# Fitting a minibinder to an OsmC family peroxiredoxin

The surface our binder covered was a patch of helices and one loop on a bacterial OsmC family peroxiredoxin. It was rich in lysine and arginine, with a few hydrophobic side chains among them. The binder, 63 residues long, faced it mainly with its second and third helices.

Target sequence: MPRIALATLTSGMEFVARTGSNHEIRMDALEKSGGSDNGPRPAELPFVGLAGCTGMDVISILRKMRQEPVTFQVEVEGVERTEEHPKYWKSIRVIFTVTGEVEPAKLQKAIDLSRTRYCGVSVSLRPAIDIQYVYILNNSETVMDPAQVTASGEGEKKLAV

Starting binder: QTLYERFKEEAEKLGVTDPHEIERFFDVFLYEYEENGNSEDDSRAFDADFEEIKEAIREDLRR

Every structure and binding outcome here was a computer prediction, and none was measured. Each mutant was made from the working design, the best so far, and compared with it. Mutations were always in the binder, and the partners they touched belonged to the target.

## 1. Phe26Val, Asp27Glu and Ala56Leu

We began with three mutations. Phe26 had no steady partner, and Ala56 rested on the target's Arg66. Asp27 lay against Leu113, formed a salt bridge with Arg117 and hydrogen-bonded to Tyr118.

Following these mutations, the binder was predicted to bind less tightly. It had no reliable placement. Lengthening Asp27 may have upset its polar contacts, but any of the three could have been responsible.

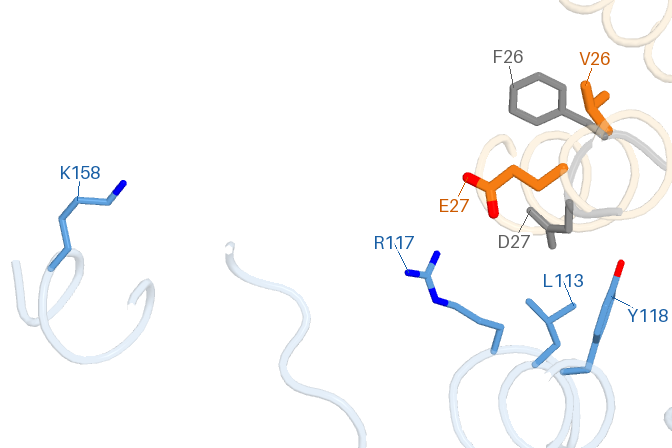
Asp27Glu and Phe26Val near the target's Leu113, Arg117, Tyr118 and Lys158, with old side chains gray, new ones orange and target residues blue. Throughout, dashed lines are the polar contacts of just the one model drawn; some don't hold up in repeat predictions, and the text doesn't count them.

## 2. Glu55Tyr

Glu55, on the third helix, leaned on the target's Arg66. When Glu55Tyr was introduced, predicted binding declined. The mutant's position was uncertain; perhaps an acid suited that positive neighbor better than a bulky ring did.

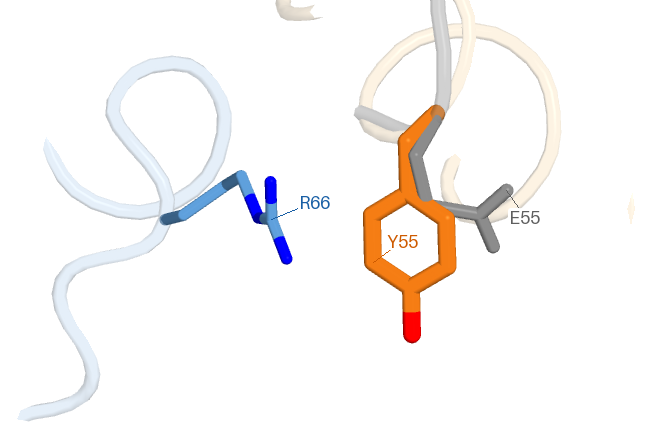
Glu55Tyr beside the target's Arg66.

## 3. Glu34Arg

Glu34, on the second helix, had no lasting contact with the target. The computed outcome for Glu34Arg was a loss. No dependable pose emerged, and the contacts offered no explanation, though added positive charge may have been unwelcome near so basic a surface.

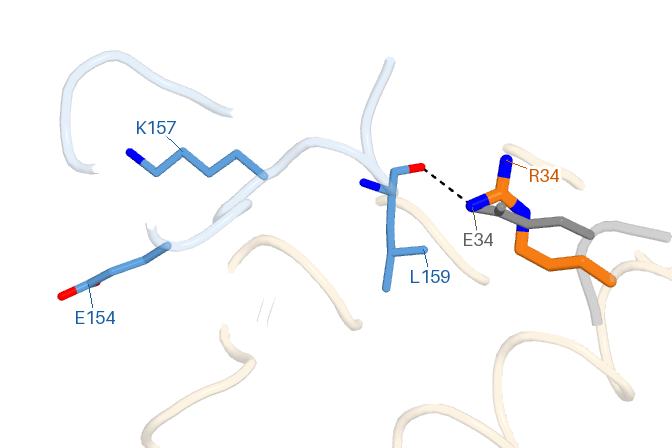
Glu34Arg with the target's Glu154, Lys157 and Leu159.

## 4. Glu32Arg

Another charge reversal, Glu32Arg, replaced a residue that formed a salt bridge with the target's Lys106. This mutant was predicted to bind less strongly than the working design. It could not be placed with confidence, plausibly because arginine and lysine repelled each other.

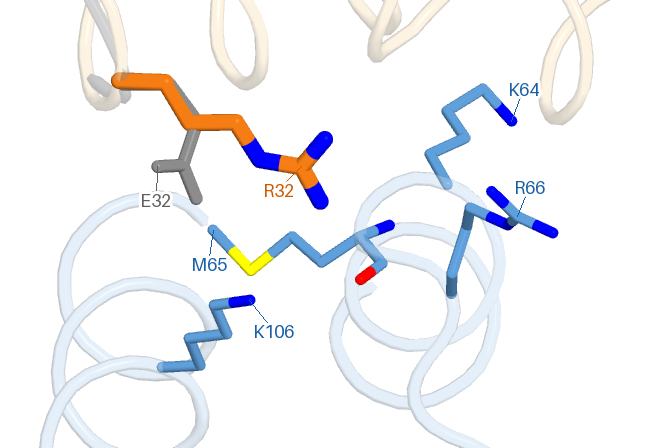
Glu32Arg, overlaid on the earlier pose, near the target's Lys64, Met65, Arg66 and Lys106.

## 5. Glu55Phe

Glu55Phe returned to the glutamate beside the target's Arg66. The calculations gave reason to expect weaker binding, again without a trustworthy pose. Since both rings had fared poorly, the likely trouble was bulk or lost charge, rather than tyrosine's hydroxyl.

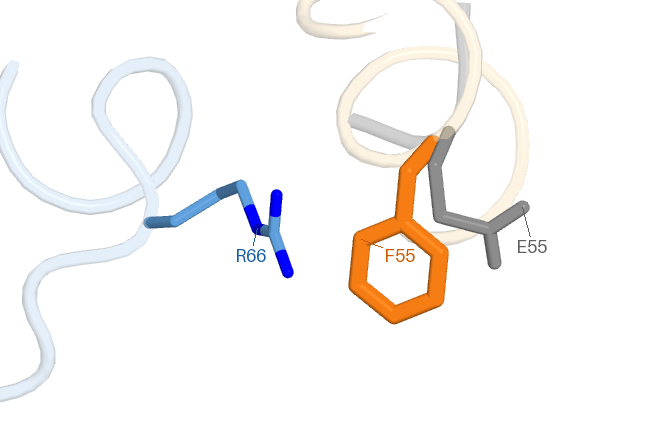
Glu55Phe next to the target's Arg66.

## 6. Arg24Asn

Arg24, on the second helix, bridged to the target's Asp57 and lay against Lys64 and Tyr118. The binder carrying Arg24Asn roughly matched the working design in predicted binding.

Asparagine gave up the salt bridge, still touched Lys64 and hydrogen-bonded to Tyr118. The bridge therefore seemed replaceable. With no clear gain, the starting sequence remained the working design.

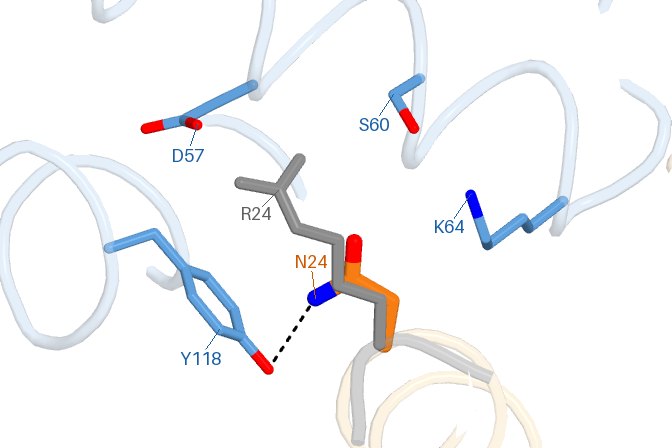
Arg24Asn among the target's Asp57, Ser60, Lys64 and Tyr118.

## 7. Glu5Asp

Glu5 sat on the first helix, with no regular partner. Following Glu5Asp, the binder was expected to bind less tightly. Its pose was unresolved, and the contacts did not say why. Aspartate favors helices less than glutamate does, so the fold may have suffered.

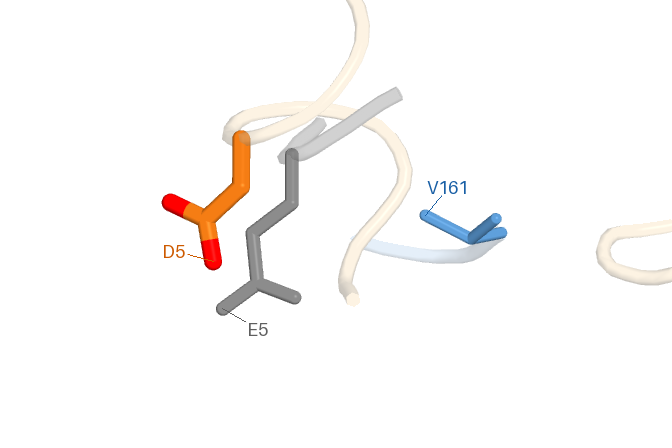
Glu5Asp near the target's Val161.

## 8. Glu23Asp

The same shortening came next on the second helix, where Glu23 only grazed the target's Tyr118. When Glu23Asp was introduced, predicted binding improved.

Position 23 now made a hydrogen bond with Tyr118, involving the backbone. Farther off, the binder's Asp60 gained a salt bridge to Lys64, and its Arg63 met the target's own Arg63. The shorter acid may have let the helix settle more snugly. This mutant became the working design.

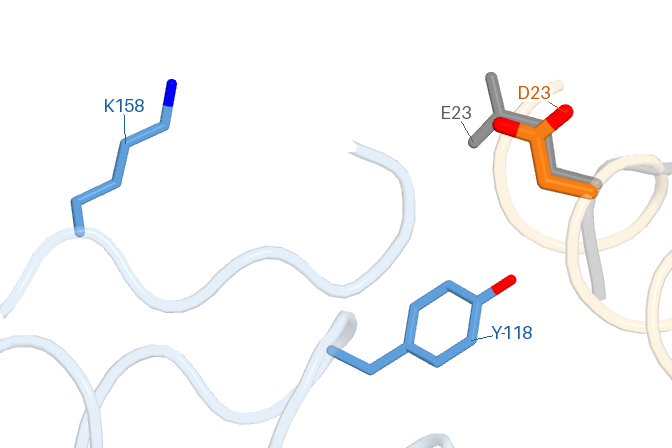
Glu23Asp with the target's Tyr118 and Lys158.

## 9. Arg24Leu

Arg24Leu put a hydrophobic residue in place of the arginine touching the target's Asp57, Lys64 and Tyr118. The predicted outcome was a large loss, with no convincing pose.

Asparagine had managed without the salt bridge, so its removal was probably not the whole story. Leucine's forked tip may have fitted badly while offering no hydrogen bond in compensation.

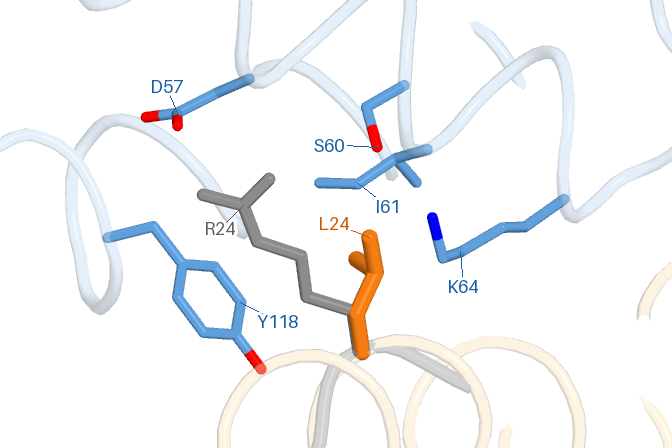
Arg24Leu, overlaid on the earlier pose, among the target's Asp57, Ser60, Ile61, Lys64 and Tyr118.

## 10. Glu21Asp, Glu55Leu and Asp60Pro

Glu21 and Asp60 both formed salt bridges with the target's Lys64, while Glu55 rested on Arg66. The triple mutant was computed to bind less strongly.

Asp21 kept its bridge, but Leu55 and Pro60 merely brushed Arg66. The binder's Glu59 traded its salt bridge with Arg66 for a backbone hydrogen bond, and Ala56 lost touch as Leu61 moved in. Proline may have distorted the third helix, although it was not tested alone.

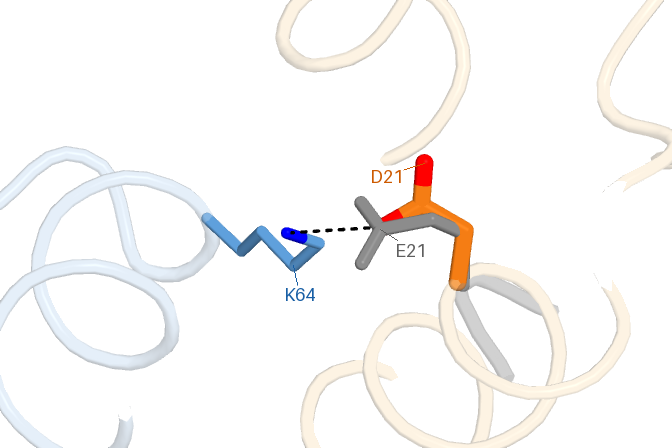
Glu21Asp beside the target's Lys64.

## 11. Phe25Asp

Phe25 lay against the target's Lys64, and Phe25Asp offered that lysine an acid instead. There was reason to expect weaker binding. No firm pose was found. Lysine has a long hydrocarbon stem, which a ring could probably cover better than a short carboxylate.

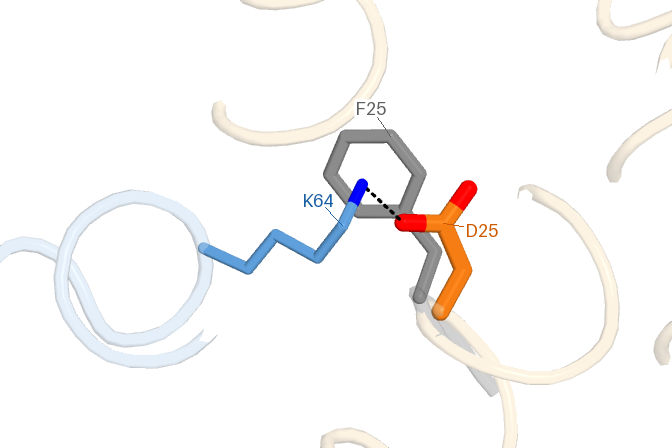
Phe25Asp next to the target's Lys64.

## 12. Arg24Met

Arg24Met again replaced the arginine bridging to the target's Asp57 and touching Lys64 and Tyr118. This binder outperformed the working design in predicted binding.

Methionine nestled against Asp57, Lys64, Tyr118 and now Ile61, with a backbone hydrogen bond to Tyr118. The binder's His20 and Asp23 also closed against Tyr118. A flexible, unbranched chain apparently reached where leucine could not, and filled more space than asparagine. The mutation was carried forward.

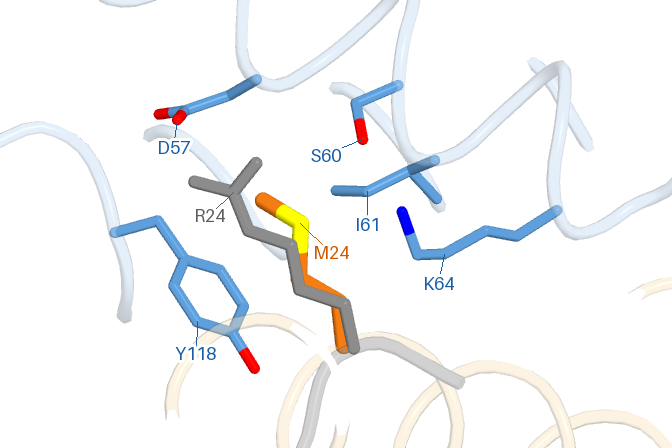
Arg24Met among the target's Asp57, Ser60, Ile61, Lys64 and Tyr118.

## 13. Phe25Tyr, Phe26Tyr and Glu32Ala

At this stage Phe25 touched the target's Lys64, Phe26 touched Lys157, and Glu32 bridged to Lys106. Following the three mutations, the binder was predicted to bind more tightly.

The pose shifted. Tyr25 stayed on Lys64, while Tyr26 and Ala32 had no steady partners. The binder's Ala56 gained a backbone hydrogen bond to Arg66 and Asp60 a salt bridge to it, as Glu55 let go. The two Arg63 residues also parted, possibly easing repulsion. No single mutation could take the credit, and all three entered the working design.

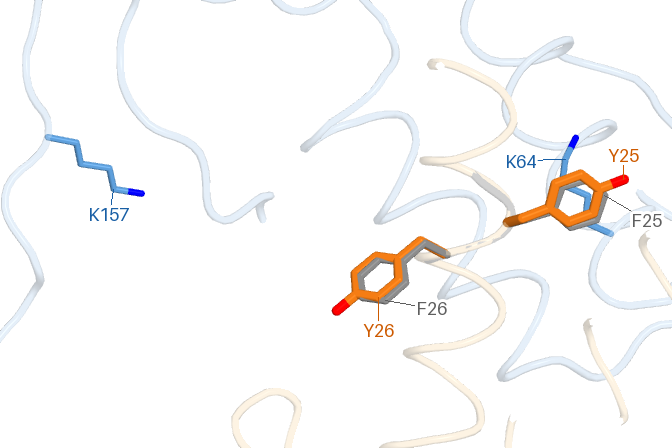
Phe25Tyr and Phe26Tyr with the target's Lys64 and Lys157.

## 14. Asp27Val, Tyr31Lys and Asp60Glu

Asp27 engaged the target's Leu113, Arg117 and Tyr118; Tyr31 lay across Met65, Lys106 and Lys109; and Asp60 paired with Arg66. When these mutations were introduced, predicted binding declined steeply.

The mutant had no credible placement. Valine could not supply aspartate's salt bridge, and the new lysine would have faced two others. Either could have hurt, but the effects were not separated.

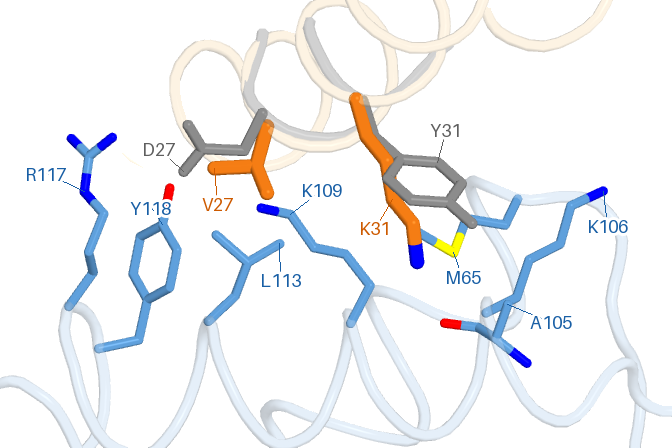
Asp27Val and Tyr31Lys, overlaid on the earlier pose, near the target's Met65, Lys106, Lys109, Leu113, Arg117 and Tyr118.

## 15. Leu30Tyr, Tyr31Phe and Glu55Leu

Neither Leu30 nor Glu55 now had a steady contact, whereas Tyr31 covered the target's Met65, Lys106 and Lys109. The computed outcome for this mutant was a heavy loss.

Phe31 kept those partners, Tyr30 reached Ala160, and Leu55 touched Arg66. But the binder shifted: its Ala56 and Asp60 left Arg66, and the two Arg63 residues approached again. The new contacts, including a salt bridge from Asp23 to Lys157, apparently could not compensate.

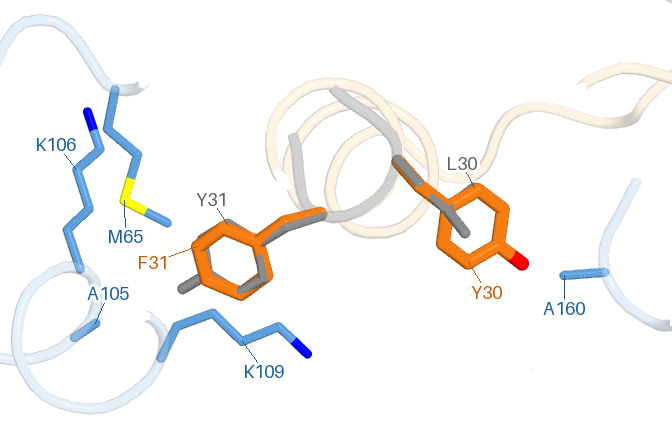
Tyr31Phe and Leu30Tyr, with the old binder overlaid on the new pose, near the target's Met65, Lys106, Lys109 and Ala160.

## 16. Tyr25Phe, Val28Tyr and Asp60Ser

Tyr25 and Val28 both pressed on the target's Lys64, with Val28 also touching Met65, and Asp60 bridged to Arg66. The mutant was predicted to bind far less strongly.

Its pose was indeterminate. Phenylalanine had served at position 25 before, so the likelier suspects were crowding by Tyr28 and the missing charge at position 60.

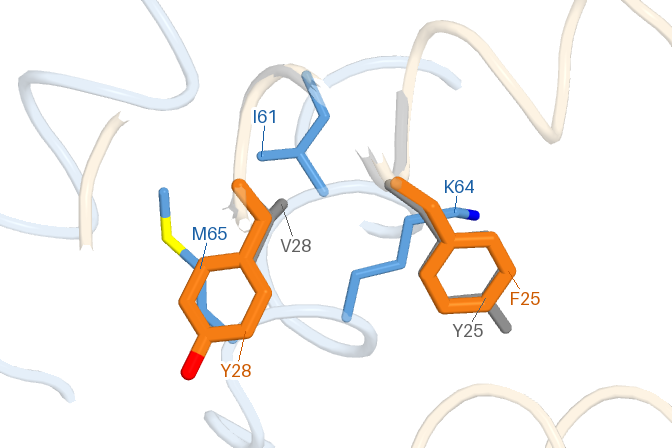
Val28Tyr and Tyr25Phe near the target's Ile61, Lys64 and Met65.

## 17. Glu21Ala, Met24Ile and Ala56Met

Glu21 paired with the target's Lys64, Met24 fitted among Asp57, Ile61, Lys64 and Tyr118, and Ala56 held Arg66. There was reason to expect much weaker binding from this combination.

Ala21 lost the salt bridge, and Ile24 no longer reached Asp57 or Ile61. Met56 touched Lys64 and Arg66 but lacked the backbone hydrogen bond, and the binder's Asp60 lost its bridge too. Any of these losses could have contributed.

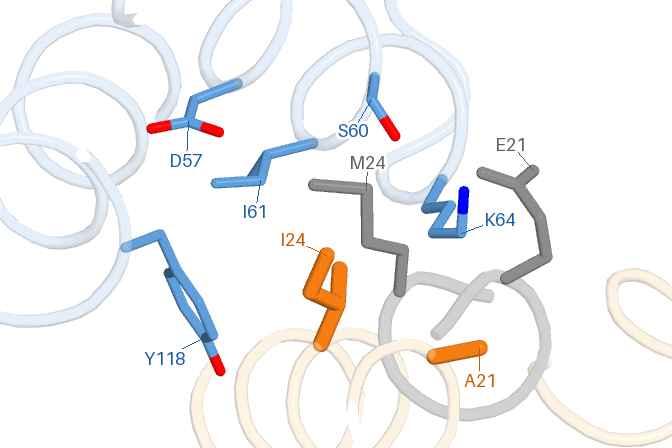
Met24Ile and Glu21Ala among the target's Asp57, Ser60, Ile61, Lys64 and Tyr118.

## 18. Asp60Glu

Asp60Glu, now on its own, lengthened the acid paired with the target's Arg66. This binder underperformed the working design in predicted binding.

Glutamate bridged to Lys64 instead, and the binder's Ala56 lost its backbone hydrogen bond to Arg66. The charge was unchanged, so side-chain length seemed to decide the partner.

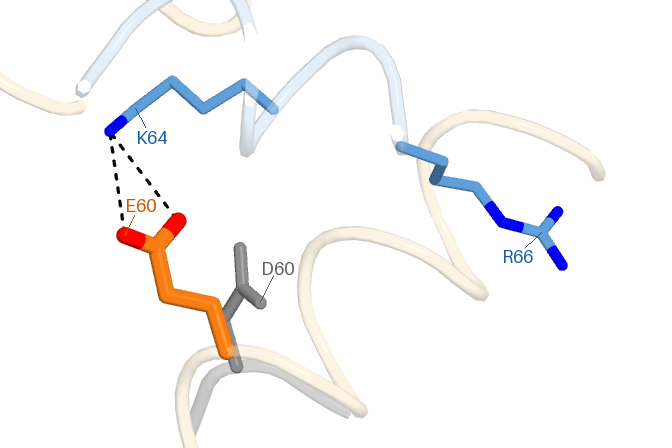
Asp60Glu with the target's Lys64 and Arg66.

## What the target wanted

The best design was mutant 13, carrying Glu23Asp, Arg24Met, Phe25Tyr, Phe26Tyr and Glu32Ala. It had a confidently modelled interface and far better predicted binding than the start.

Final binder: QTLYERFKEEAEKLGVTDPHEIDMYYDVFLYAYEENGNSEDDSRAFDADFEEIKEAIREDLRR

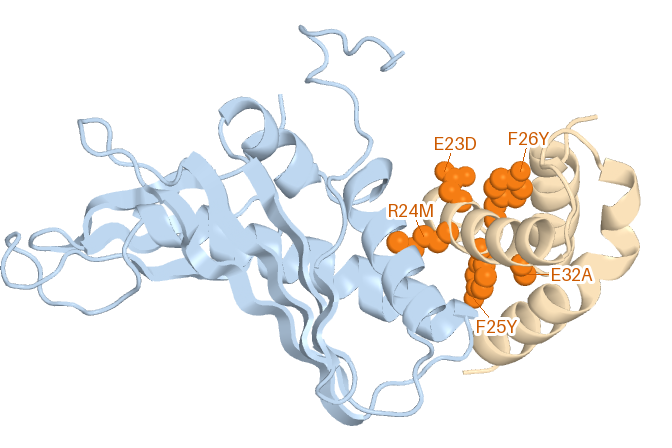
The final complex, with the target pale blue, the binder pale orange and side chains differing from the start as orange spheres.

On the binder's second helix, the predictions favored a short acid at position 23 beside the target's Tyr118, and flexible methionine at 24 reaching Ile61. The target's Lys64 was best served by an acid at 21 and a ring at 25. The best design also kept Asp27 against Arg117 and Tyr118, compact Val28 against Met65, and Tyr31 across Met65, Lys106 and Lys109, though those three were only ever changed in combinations.

On the third helix, the predictions favored surrounding the target's Arg66 with a small residue at 56, glutamate at 59 and specifically aspartate at 60.

They argued against leucine at 24, aspartate at 5 or 25, arginine at 32 or 34, and rings at 55. Overall, they favored acids of the right length for this basic surface, with nonpolar side chains shaped to lie along its lysine stems and hydrophobic residues.